Engineer: Which surface of the target does the binder cover?

Analyst: The target is the bacterial ribosomal silencing factor RsfS. The binder covers a patch of strands, helices and loops that includes several aromatic and aliphatic side chains, with polar groups among them. Every structure and binding effect here comes from prediction, not measurement.

Engineer: The target sequence is MSFSYQIAKKASKLAFSKKAEDILIIEIKDLTSISDYFVICTANSAIHAKTIYETILDGFISEEKPYRTEGLNNSSWIIMDYVNVVIHIFQEKERNYYSIERLWDDGNFEKFKNVE

The starting design, a 94-residue minibinder, is GTKKYRLDVYIVRDEDGEPIKVSIEVTLVGSDEVEYEIGDSLEEIRRLYPPSRITKKIIEVEVLEDNPNPGYYFRLVGERAVPEAKKKWREENQ

Predicted starting complex, target first:
Amino acid sequence: MSFSYQIAKKASKLAFSKKAEDILIIEIKDLTSISDYFVICTANSAIHAKTIYETILDGFISEEKPYRTEGLNNSSWIIMDYVNVVIHIFQEKERNYYSIERLWDDGNFEKFKNVE
Amino acid sequence: GTKKYRLDVYIVRDEDGEPIKVSIEVTLVGSDEVEYEIGDSLEEIRRLYPPSRITKKIIEVEVLEDNPNPGYYFRLVGERAVPEAKKKWREENQ
């Protein structure tokens, strides 16, 4: 189990703890130079998206800071770039409109399920 | 509302056909002005490689007007329009 995958799983657990929906982990390491993994999840409002963002940020505060964070103003699509893992927090409309997971149909998909 | 953009995707490939450089110029449809430059430097690519090594794809994309991350989306679409061949050469030349 790679270090990047452990980061993706931790981010997914943190998002799940704040009731993010449709949490998806995509392995893209061999498909692009962007990162090793995407974590994609859905929030039901701007406030909910910001809560998920803050929970993830706080969960990594002693380990890493994001190289880049975008989209906080309206929180319709928040991006947290941890270099080897990029976390996408979408509101539902934007998740469906952009459907970025479809760009990686040839990747390895994992629907996150909380084990315990 | 939405905005339509044209992506001019420039690709340099090695001798095995693997993409090694990708540059994206993004222009609002109906405008002559490049609004975003994404990826590798096009100026550097043109300096380093003959035109015969540079291929171009044109892609049209539509984004929501209030998209806070339009450059990131353009990068995703642009790079996926250049499907990666296998990357075994990269690992074998370590």

Suppose someone swaps E62L+L64Y into the binder. Is that a predicted upgrade?

Analyst: No, a downgrade. In the binder's fourth strand, E62 and L64 make backbone hydrogen bonds to target Y97 and Y98 respectively, and L64 rests against both tyrosines. A bulkier ring might crowd them, but the variant has no reliable placement, and neither mutation can be blamed alone.

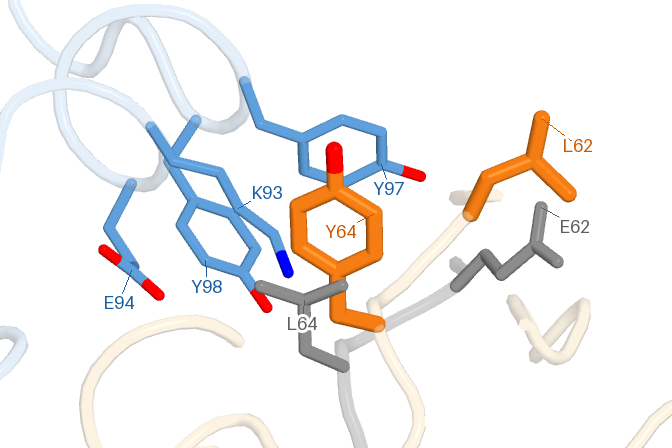
L64Y and E62L near target Y97 and Y98, with old side chains gray, new ones orange and target residues blue. In every panel, a dashed line is a polar contact in that particular model; the text follows the consensus of the predictions, so the two can differ.

Engineer: How does D66N alter the modelled interaction?

Analyst: It leaves it about the same. This binder loop residue hydrogen-bonds to target N74 through the backbone, and the similarly sized asparagine keeps that bond. The starting design remains the current lead.

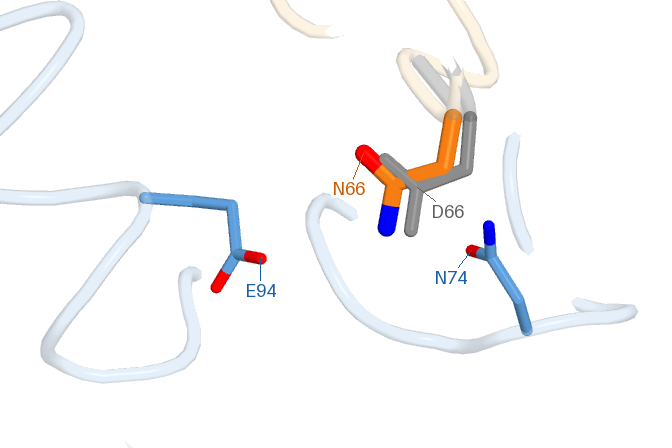
D66N beside target N74 and E94.

Engineer: True or false: V34P+V63I is predicted to outperform the current lead.

Analyst: True, and it takes over, with both mutations carried forward. Binder loop position 34 has no lasting target contact either way. In the fourth strand, I63 leans on target Y98 as valine does, offering slightly more nonpolar surface, and binder N67 gains contact with target W77. Better packing or a stiffer loop could be responsible.

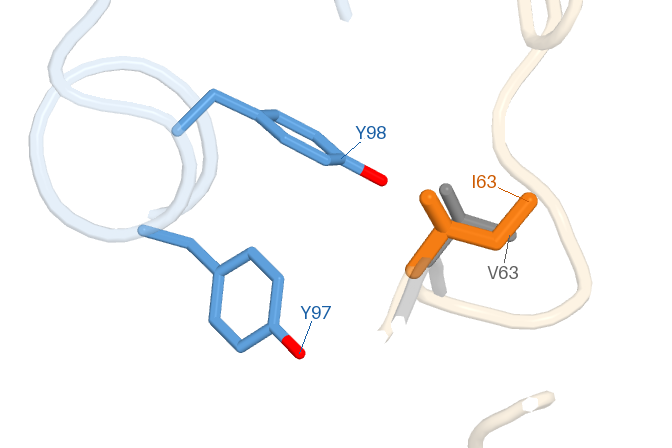
V63I next to target Y97 and Y98.

Engineer: Could E62D+R75E cost the binder some predicted grip?

Analyst: Yes, a great deal. D62 keeps the backbone bond to target Y97. In the binder's second helix, R75 grazes target I34, whereas E75 forms a salt bridge with target R68. Binder V77 loses contact with target L103, but the contacts hardly explain so large a drop. A new salt bridge doesn't guarantee a gain.

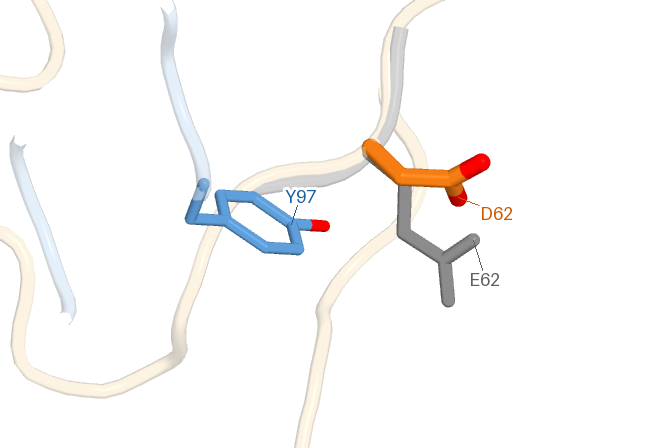
E62D beside target Y97.

Engineer: Would D66F+L76K be an upgrade in the predictions?

Analyst: No, a large downgrade. In the current lead, loop residue D66 bonds to target N74, and helix residue L76 nestles against target F38 and I100. Burying a charged lysine there is probably costly, but the variant's position is uncertain and D66F may contribute.

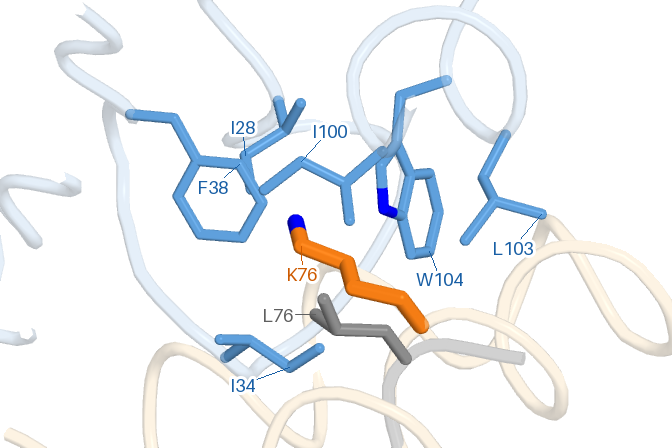
L76K laid onto the earlier design's pose, near target F38, I100, L103 and W104.

Engineer: What does I24V do to the computed interaction?

Analyst: It enhances it, so V24 joins the current lead. Neither residue at this position in the binder's second strand holds a contact with the target. Removing one carbon may subtly adjust the binder's own packing, though the contacts offer no explanation.

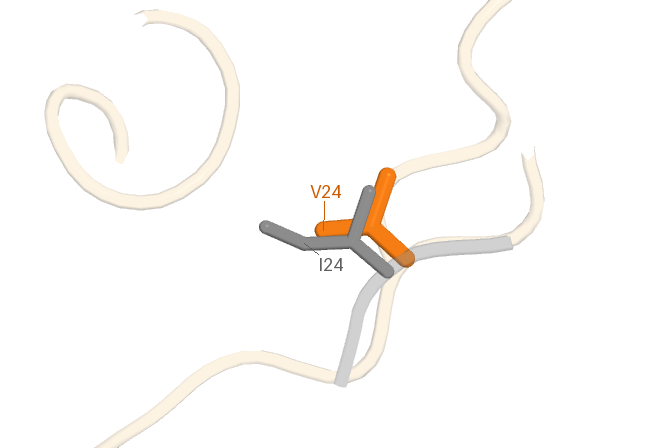
I24V, with no target residue close enough to draw.

Engineer: True or false: P68Q should bind better than the current lead.

Analyst: False, it is predicted to do far worse. Binder P68 sits in a loop against target G71, N74 and W77. Glutamine instead touches N73 and N74 and bonds to the N74 backbone, while binder N67 and N69 lose their packing with W77. Proline's rigid ring probably shapes the loop around that tryptophan.

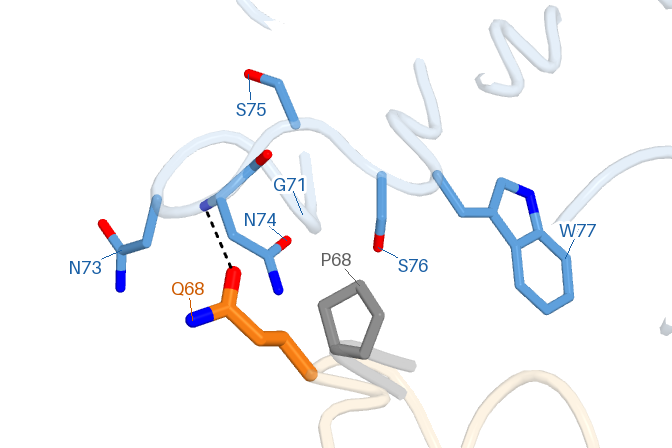
P68Q near target G71, N73, N74 and W77.

Engineer: Might S52E+V82L loosen the modelled grip?

Analyst: Yes, sharply. Binder S52, in a loop, and V82, in the second helix, have no persistent target contacts, yet the variant cannot be placed with confidence. An effect on the binder's fold is conceivable, but the contacts leave the cause open.

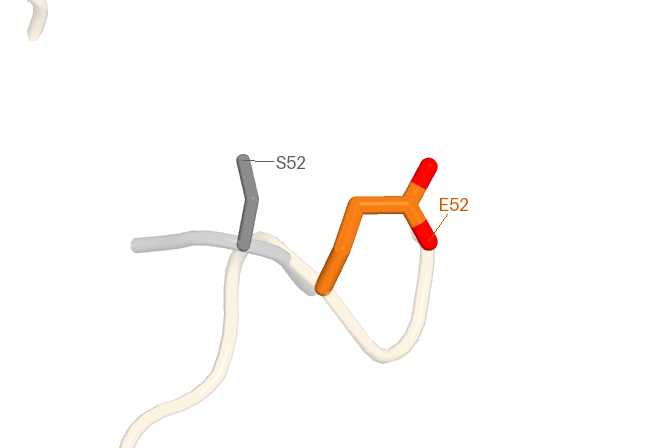
S52E, with no target residue within drawing range.

Engineer: Suppose D66N goes into the lead as it now stands. Is that an expected upgrade?

Analyst: No, more of a wash, so D66 stays. Aspartate bonds to target N74 but lies near the like-charged target E94. Asparagine removes that charge and hydrogen-bonds to target S76 and E94. Binder R80 also gains a salt bridge to target D105, but binder N69 loses its hold on target W77, so gains and losses may cancel.

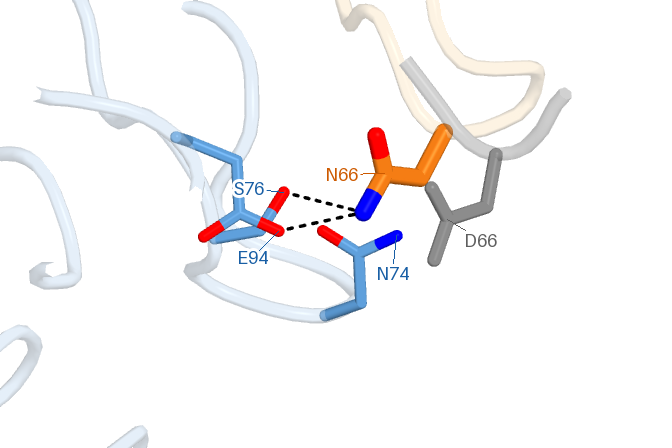
D66N among target N74, S76 and E94.

Engineer: How does P68G+Y72L change the predicted interaction?

Analyst: It greatly diminishes it. Glycine gives up proline's contacts with target G71 and W77 and only brushes N74. In the binder's second helix, Y72 spans target W77, I79 and H88, whereas leucine reaches only I79. A floppier loop and a missing aromatic ring could both hurt.

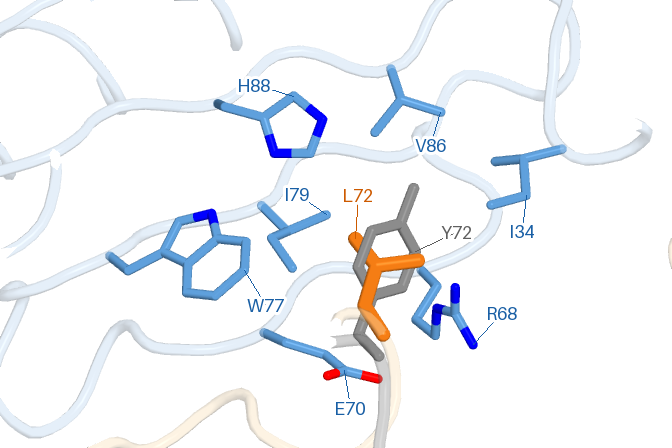
Y72L facing target W77, I79 and H88.

Engineer: True or false: V29I+I38V beats the current lead in the predictions.

Analyst: False, it falls far short. Binder positions 29, in a loop, and 38, in the third strand, stay clear of the target before and after. Binder R80 gains contact with target L103 and R75 loses target I34, which does little to explain such a fall.

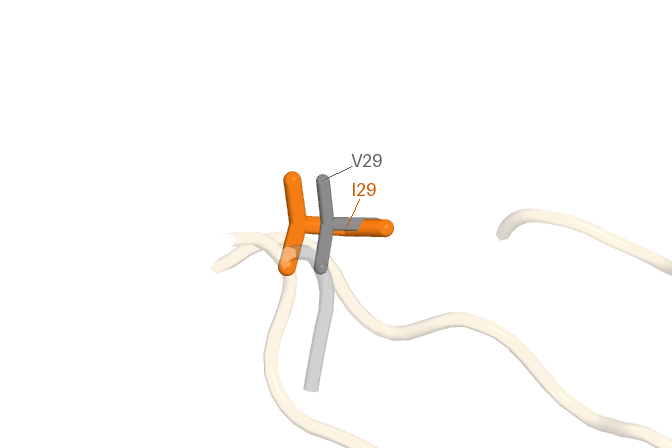
V29I, with no target residue near enough to show.

Engineer: Could E18N weaken the computed grip?

Analyst: Yes, severely. It removes a negative charge from a binder loop position that engages the target with neither side chain. Binder R80 picks up target L103, while R75 and P83 lose target I34 and L31. How the mutation leads to this is unclear.

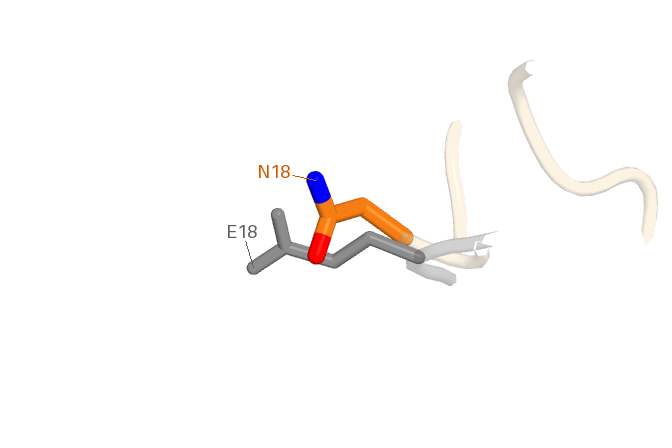
E18N, with no target residue close enough to appear.

Engineer: Is V77I+R80Y a predicted upgrade?

Analyst: No, a downgrade. Both lie in the binder's second helix. I77 meets target L103 more fully than valine does. However, R80 bonds to the L103 backbone, lies against target W104 and forms a salt bridge with target D106, and tyrosine trades all that for contact with target I34. Binder residues 67 to 69 also lose packing with target W77. The lost arginine is a plausible cause, though it isn't isolated.

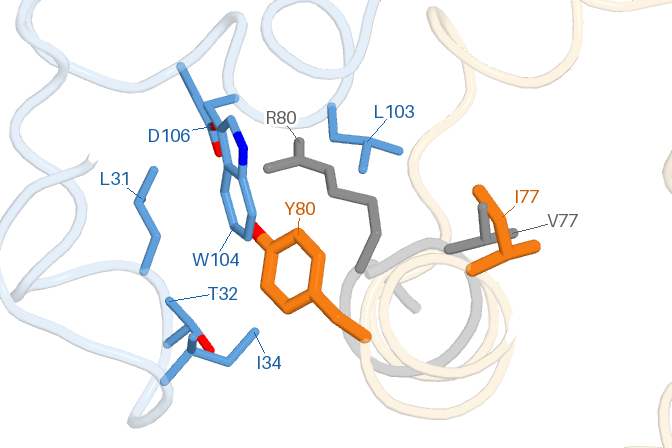
R80Y and V77I near target I34, L103, W104 and D106.

Engineer: What is the effect of L76E on the modelled interaction?

Analyst: It is diminished. Glutamate still touches target F38 and I100 and adds a hydrogen bond to target W104, but binder Y72 moves off target W77 and H88 toward R68 and E70. The new bond probably cannot repay the cost of putting a charge in a nonpolar site.

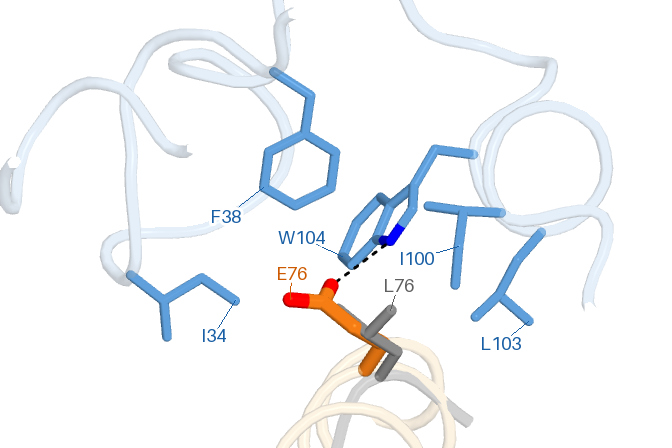
L76E against target F38, I100 and W104.

Engineer: True or false: N69Q+L76V is expected to outperform the current lead.

Analyst: False, it underperforms badly. Binder loop residue N69 bonds to the backbone of target W77 and touches W77 and I79, while L76 meets target F38 and I100. Glutamine may be too long for that bond and valine too short for that site, but no dependable bound structure emerges to support either idea.

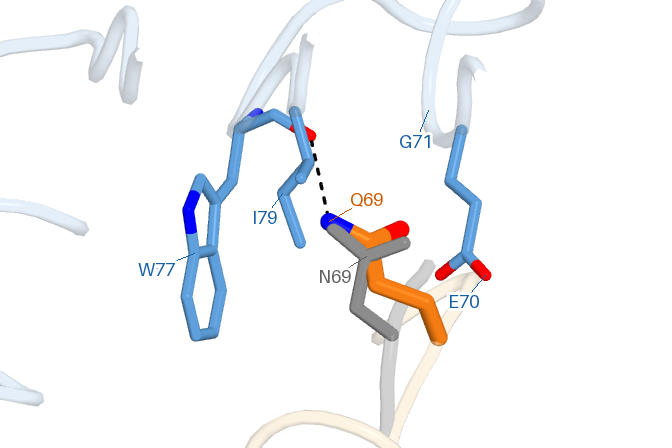
N69Q near target W77 and I79.

Engineer: Could P68N+V77L cost any predicted grip?

Analyst: Yes, much of it. Binder L77 makes fuller contact with target L103, but N68 keeps none of proline's contacts with target G71, N74 and W77. The binder shifts, with N67 leaving target W77 and R75 leaving target I34. This again suggests the loop depends on proline, though V77L may share the blame.

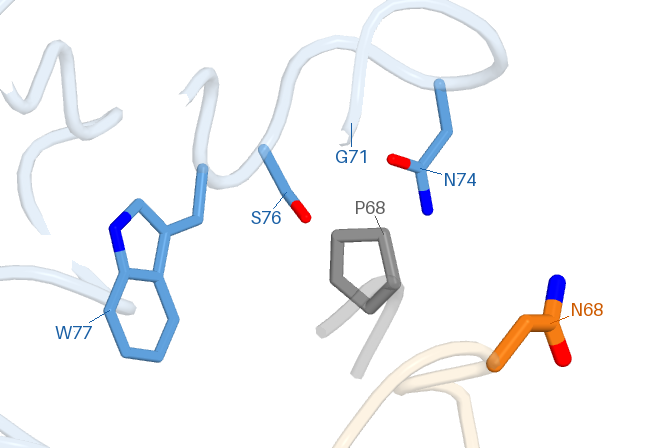
P68N near target G71, N74 and W77.

Engineer: Which design comes out best overall?

Analyst: The one carrying I24V+V34P+V63I. It is predicted to bind far better than the starting design, with a confidently modelled interface, although only I63 among its mutations touches the target.

Its sequence is GTKKYRLDVYIVRDEDGEPIKVSVEVTLVGSDEPEYEIGDSLEEIRRLYPPSRITKKIIEVEILEDNPNPGYYFRLVGERAVPEAKKKWREENQ

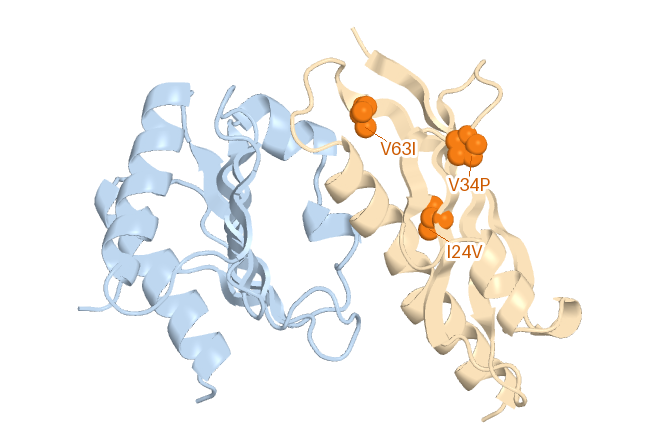
The final complex, with the target pale blue, the binder pale orange and side chains that differ from the start as orange spheres.

Engineer: So what does this target want from a binder?

Analyst: The predictions favor a strand, loop and helix working together. In the binder's strand, positions 62 and 64 supply backbone bonds to target Y97 and Y98, with aliphatic I63 and L64 lying against the aromatic surface. In the loop, rigid P68 and the short amides N67 and N69 surround target W77, while position 66 accepts aspartate or asparagine.

In the binder's helix, they favor aromatic Y72 over target W77, I79 and H88, nonpolar L76 against F38 and I100, and positively charged R80 reaching D106. Binder Y73, against target W77, Y98 and I100, and E79, bonded to target T32, also carry the interface, but no candidate varies them.

The predictions argue against replacing P68, putting a charge at 76, or trading packing around target W77 for an extra polar bond. The cases for L64, N69, Y72 and R80 are less certain, since they rest on paired mutations. Positions away from the target also need care, because even small changes there move predicted binding in both directions.